# A nanobody against a phage gp6-like head-tail connector protein

The target was a phage gp6-like head-tail connector protein from Bacillota, possibly a single domain of it: MDEKILLDLTKYRLGISTNVRDAYISAIIKATIKELEDEKGLKLESKNDNHVLFIADYCAWRYLSRDKDGAMPRDLQFRMHNLLVHNK

The starting nanobody, numbered sequentially along its chain, was: QVQLQESGGGLVQSGGSLRLSCAASRNGPFAFIMGWYRQAPGNQRELVASILIVGNAKYVDSVKGRFTISRDIAENTVYLQMNSLNPEDTAVYYCKGISSRFFRQEDYWGKGTQVTVSS

Modelled complex:
């Protein structure tokens, strides 16, 4: 999975045009990939557009909720479940 | 409701070129991913090319070097330039858009356009 592409897409989703937050967002991306692969057993495929979009949205949610205790949005939960059922 | 409008299909001789276009409706959301798929009779629909809103393009191996996907984000339009066409490229070509609103993924498809490559 190309982390630079994920960073660019996550920043686009967030409306962020500067590089000030890149290290922080990249850390979220790395943690998200590790969670999905190691804890959830998803085999991430860079050619799978559903994987790419999901990671960007999940990371955007993590960024937006960084200072709050918030439950994962229901639509995001459903998307994670569907990916896991259909991709391993 | 988002609608995709495809154009540029037709009949072409082997070795020829076609340019497909796909425009999303004016009031539709910008798709984070746009792509082209094709389906020949008796086969499953297959990815041909896709492009992220940030510009990264992907291609199936059989079209690399011959096809080029591009998009005009301001016009909410995706293009497929098809060069060096051969009869194996004969199929209905579908445009696909993938967007996300409030973390809900929305996929939408065009109606398809026929591409026929004669020997």
């Amino acid at each position: 999975m190309d982390e630079k592409i994920l960073l660019d897409l996550t920043k686009y989703r967030l409306g962020i045009s500067t590089n000030v937050r890149d290290a922080y967002i990249s850390a979220i991306i790395k943690a998200t990939i590790k969670e999905l692969e190691d804890e959830k057993g998803l085999k991430l495929e860079s050619k799978n557009d559903n994987h790419v979009l999901f990671i960007a949205d999940y990371c955007a949610w993590r960024y937006l909720s960084r200072d709050k205790d918030g439950a994962m949005p229901r639509d995001l939960q459903f998307r994670m479940h569907n990916l896991l059922v259909h991709n391993k | 409701q988002v609608q995709l409008q495809e154009s540029g299909g037709g009949l072409v001789q082997s070795g020829g070129s076609l340019r497909l276009s796909c425009a999303a409706s004016r009031n539709g959301p910008f798709a984070f991913i746009m792509g082209w798929y094709r389906q020949a009779p008796g086969n499953q629909r297959e990815l041909v090319a896709s492009i992220l809103i940030v510009g990264n393009a992907k291609y199936v191996d059989s079209v690399k070097g011959r096809f080029t996907i591009s998009r005009d984000i301001a016009e909410n339009t995706v293009y497929l330039q098809m060069n060096s066409l051969n009869p194996e490229d004969t199929a209905v070509y579908y445009c696909k858009g993938i967007s996300s609103r409030f973390f809900r993924q929305e996929d939408y498809w065009g109606k398809g356009t026929q591409v026929t490559v004669s020997s």

The site was mostly helical. Target I5, D8, L9, Y12 and R13 faced CDR1 and CDR2, a central stretch ran from S46 to D57, and W61, P73, D75, L76 and R79 met CDR3. Nothing here was measured; every structure and effect was predicted. Each trial was compared with the parent, the best design up to that point.

## The CDR3 contacts and the CDR1 rim

The first trial, F103→K, replaced a CDR3 ring that packed on target D57, W61, P73 and L76, while its backbone hydrogen-bonded to R79. Predicted binding was far weaker, and no reliable pose emerged. Lysine probably brought charge into a largely hydrophobic pocket without filling it as the ring had.

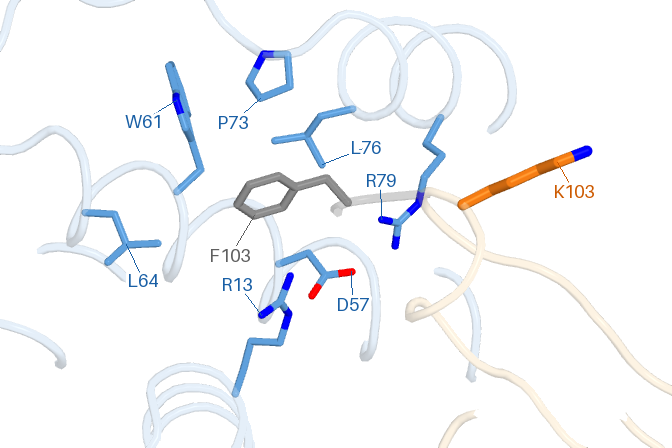
F103→K overlaid on the parent's pose near target W61, P73 and L76, with the old side chain gray, the new one orange and target residues blue. Dashes in these pictures mark polar contacts in a single prediction; the text follows the consensus of the predictions, so the two can differ.

F30→R altered a CDR1 residue with no consistent target contact. The modelled interface was plausibly more stable, and this variant became the parent. The arginine made no consistent contact here either, so the contacts did not explain the gain.

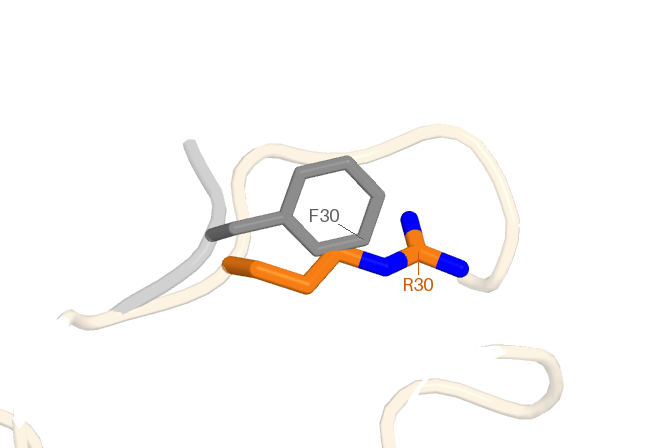
F30→R, with no target residue close enough to draw.

In CDR3, S99→T was paired with R104→G; the serine had grazed target L53 and the arginine had packed on D75. Following these substitutions, predicted binding was greatly reduced. T99 made no persistent contact and G104 only brushed D75. Binder K58 gained a hydrogen bond to the target K47 backbone, but binder L52 left target V52, and F103 lost its contacts with D57 and R79. Glycine may have loosened the loop, though neither substitution was tested alone.

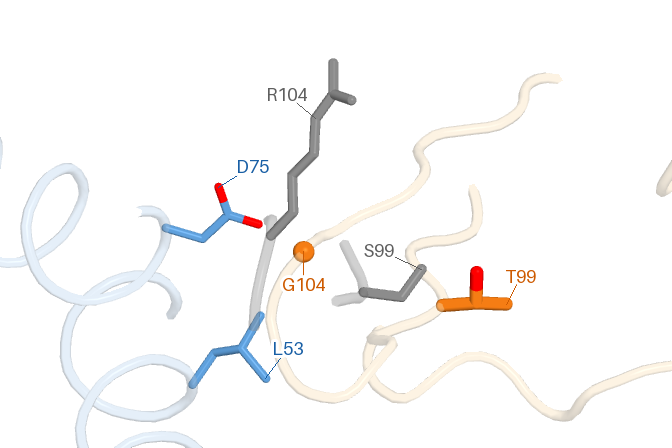
R104→G and S99→T with target L53 and D75.

K58→Y and F103→M came next. In CDR2, K58 had formed a salt bridge with target D49 and a hydrogen bond to the S46 backbone, while F103 occupied the W61 pocket. The variant showed poorer predicted binding. Y58 packed on target K47 but made neither polar bond, and M103 kept the ring's contacts except P73. Either loss could have outweighed a new contact between binder I98 and target D49.

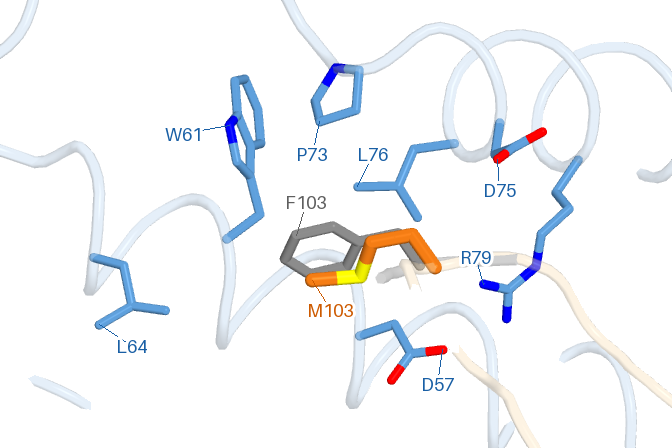
F103→M among target D57, W61, P73, L76 and R79.

## CDR2 against the first helix

I33→Q, I53→L and V54→I changed binder residues that had packed, respectively, on target D49, on Y12, and on D8, L9 and Y12. Predicted affinity fell sharply, and the model could not place the nanobody with confidence. The two CDR2 substitutions were conservative, but their effects could not be separated from that of the polar glutamine.

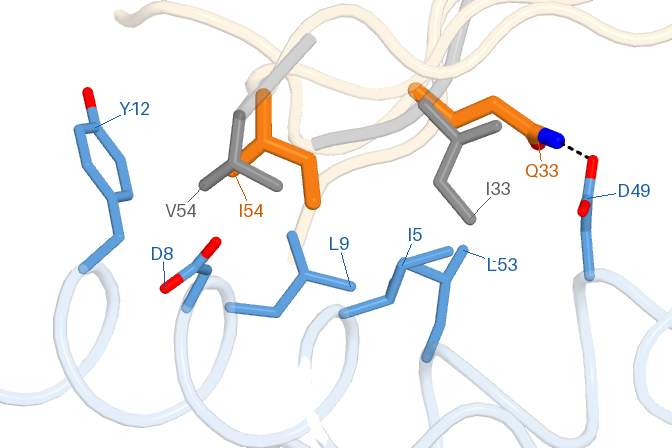
V54→I and I33→Q near target D8, L9, Y12 and D49.

V54→E altered only the valine resting on target D8, L9 and Y12. Binding was predicted to be much weaker, without a dependable pose. A carboxylate there would probably be repelled by D8 and poorly hydrated against L9.

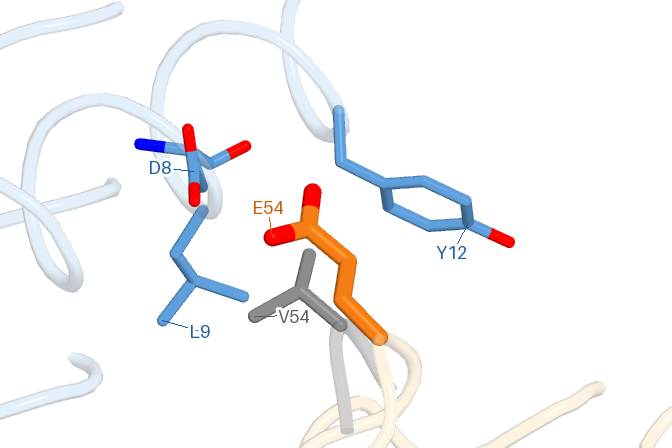
V54→E superimposed on the parent's pose beside target D8, L9 and Y12.

V54→Y and R104→Y put aromatic rings at that same contact and at the CDR3 contact with target D75. The modelled interface was plausibly far less stable, and no convincing pose was found. Crowding against the helix or removal of the positive charge near D75 could each have contributed.

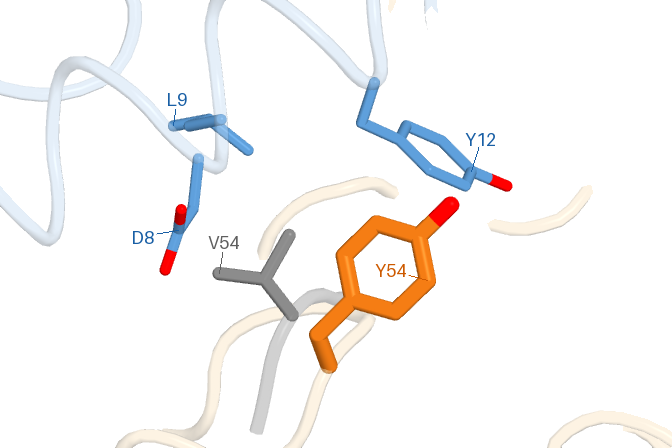
V54→Y laid onto the parent's pose with target D8, L9 and Y12.

L52→E replaced the CDR2 leucine that packed on target V52. Predicted binding was greatly reduced, again with no trustworthy placement. Burying a charge against a valine was the likely cost.

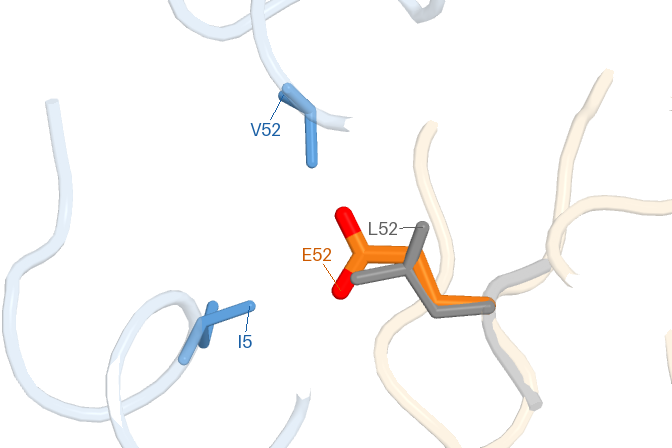
L52→E overlaid on the parent's pose near target I5 and V52.

L52→F and V54→F enlarged the binder side chains resting on target V52 and on D8, L9 and Y12. This variant showed poorer computed binding. Both rings kept the old contacts, and F52 also reached target I5. Binder S100 gained a hydrogen bond to target R13, and R104 a salt bridge with D75. The contacts did not explain the decline, though the extra bulk may have fitted awkwardly.

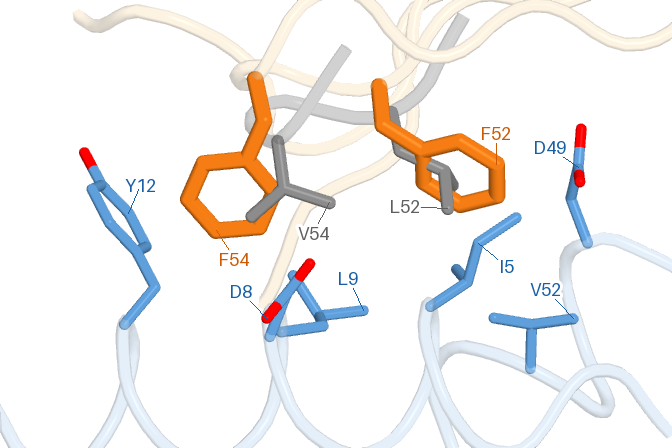
V54→F and L52→F against target I5, D8, L9, Y12 and V52.

## Around target Y12 and R13

F32→A removed a CDR1 ring that packed on target Y12, R13 and L53. Predicted affinity roughly held, and the parent was kept. Alanine only grazed L53, suggesting that the ring contributed less than its contacts implied.

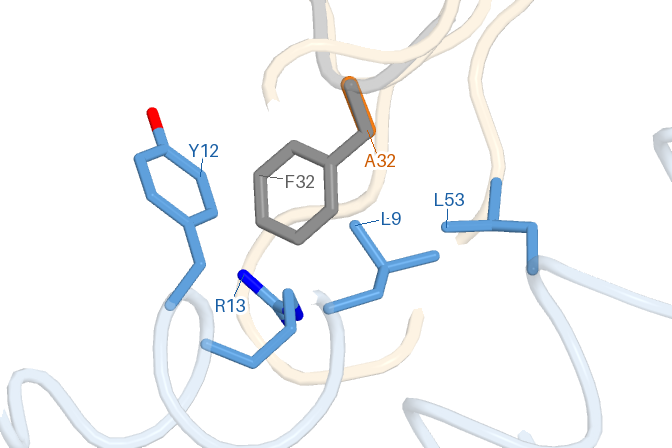
F32→A with target L9, Y12, R13 and L53.

A31→M, at a CDR1 position with no regular target contact, accompanied V54→T on target D8, L9 and Y12. Predicted binding improved, and both were carried forward. M31 made no lasting contact, while T54 kept the valine's packing. Binder S100 gained side-chain and backbone hydrogen bonds to target R13, and Q105 gained one to R79. Threonine's valine-like shape and hydroxyl may have suited this partly polar surface, but the gain belonged to the pair.

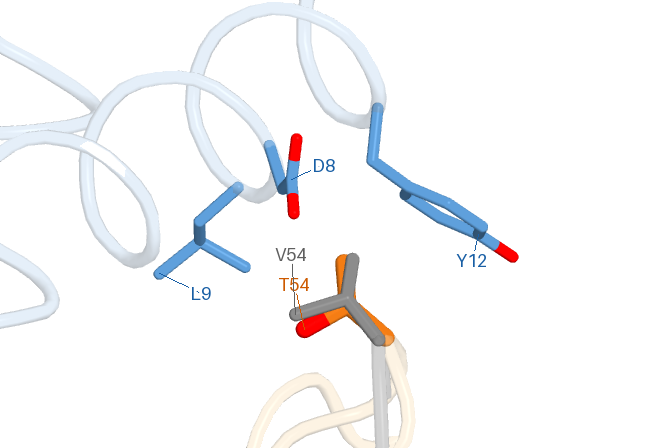
V54→T beside target D8, L9 and Y12.

I53→W and F103→M changed the binder's contacts with target Y12 and the W61 pocket. The computed interface was plausibly much less stable, with no reliable pose. M103 had been compatible with a pose earlier, which cast suspicion on the bulky tryptophan, although the accompanying residues differed.

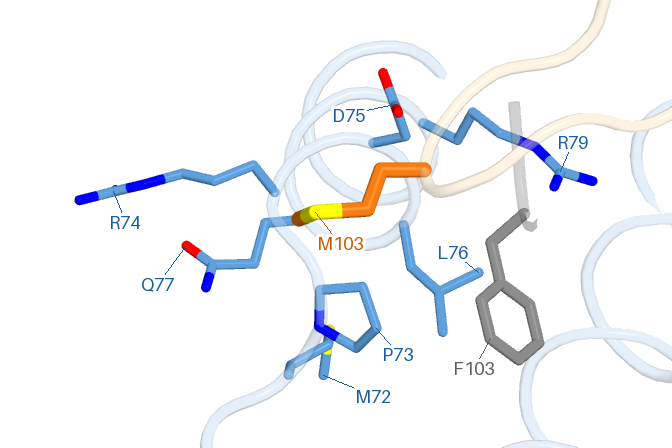
F103→M superimposed on the parent's pose near target P73, L76 and R79.

## The central helix and its flanks

G28→A, I98→L and F102→D were made together. In CDR1, G28 had no stable contact; in CDR3, I98 had brushed target D49, N50 and L53, and F102 had brushed R13 and D75. Predicted binding was enhanced, and this variant became the parent. L98 now packed on D49 and L53, whereas A28 remained uninvolved and D102 only skimmed D75. Leucine's fit was the most visible explanation, though it was not isolated.

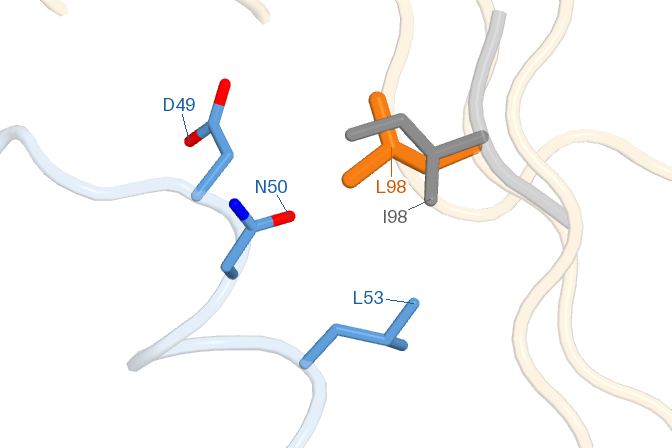
I98→L with target D49, N50 and L53.

L98→D then replaced that leucine on target D49 and L53. The variant showed far poorer predicted binding. Aspartate only grazed L53, and binder Q105 lost its hydrogen bond to target R79. Lost packing and repulsion from D49 were both plausible causes.

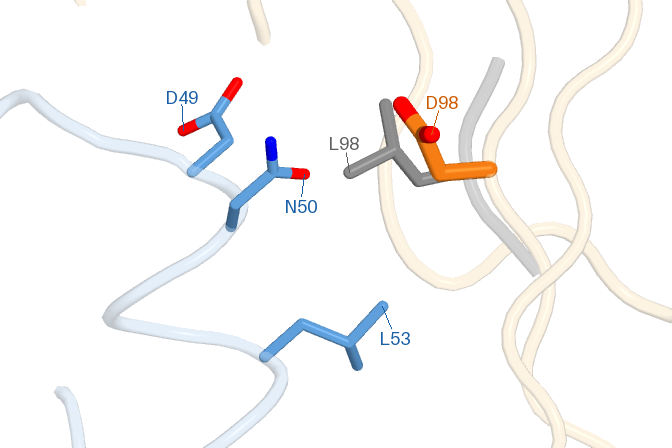
L98→D near target D49, N50 and L53.

F32→Y, S100→A and Q105→N were combined. F32 had packed on target Y12, R13 and L53; S100 had touched L53 and hydrogen-bonded to D57; Q105 had packed on L53 and R79 and hydrogen-bonded to N50 and R79. Predicted affinity dropped steeply. Y32 kept the ring's contacts, but A100 retained only L53 and N105 only the packing on R79. The missing hydrogen bonds were the likeliest cause, since alanine lacks the hydroxyl and asparagine has a shorter reach.

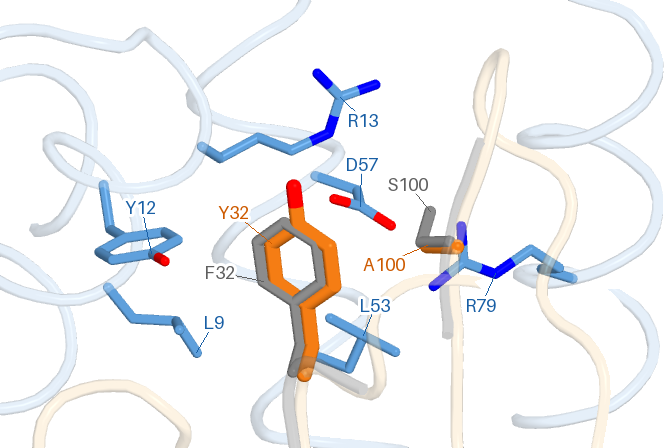
F32→Y and S100→A with target Y12, R13, L53 and D57.

I53→V, N56→Y and R101→L changed binder residues that had packed on target Y12, packed on I5 and grazed R13, respectively. Predicted binding was essentially unchanged, so the parent stayed. V53 and Y56 kept those contacts, while L101 made no consistent one. These positions appeared tolerant, unless opposing effects cancelled.

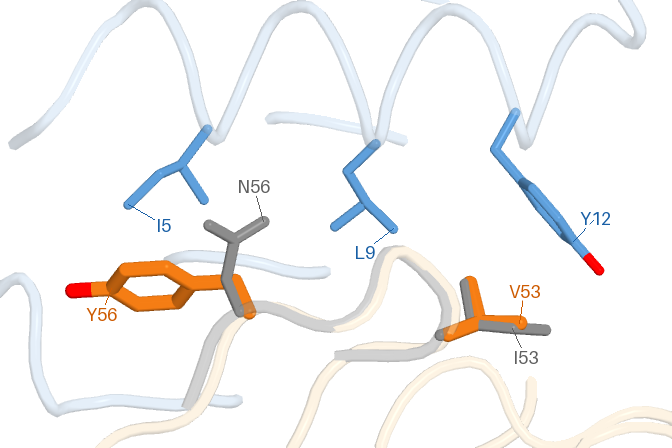
I53→V and N56→Y against target I5, L9 and Y12.

## The whole interface

The best design carried G28→A, F30→R, A31→M, V54→T, I98→L and F102→D: QVQLQESGGGLVQSGGSLRLSCAASRNAPRMFIMGWYRQAPGNQRELVASILITGNAKYVDSVKGRFTISRDIAENTVYLQMNSLNPEDTAVYYCKGLSSRDFRQEDYWGKGTQVTVSS

It was predicted to bind far better than the start, with a confidently modelled interface. In that model, binder R30 packed on target Y12, and framework D61 formed a salt bridge with target K47.

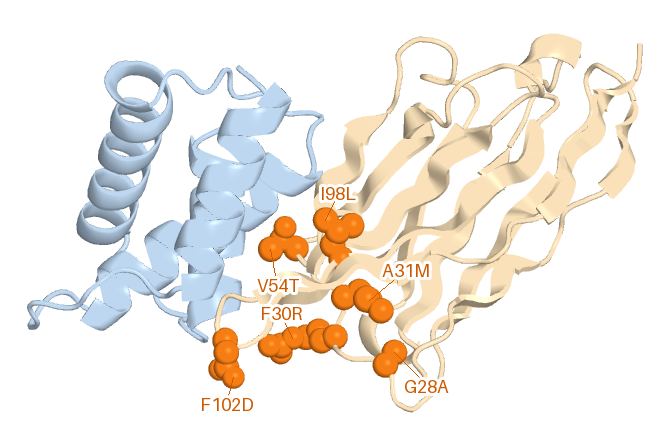
The final complex, with the target pale blue, the binder pale orange and side chains differing from the start as orange spheres.

The predictions favored a binder with phenylalanine at 103 in the target's W61 pocket, leucine at 52 on target V52, leucine at 98 on target D49 and L53, and a small, neutral threonine or valine at 54 against the first helix. On evidence from combined substitutions, they also favored keeping binder K58 for target D49, S100 for D57, R104 for D75, and Q105 for N50 and R79. The ring at binder position 32 appeared dispensable. The clearest things to avoid were lysine at 103 and acidic side chains at 52, 54 or 98, with weaker evidence against large aromatics at binder positions 52 to 54.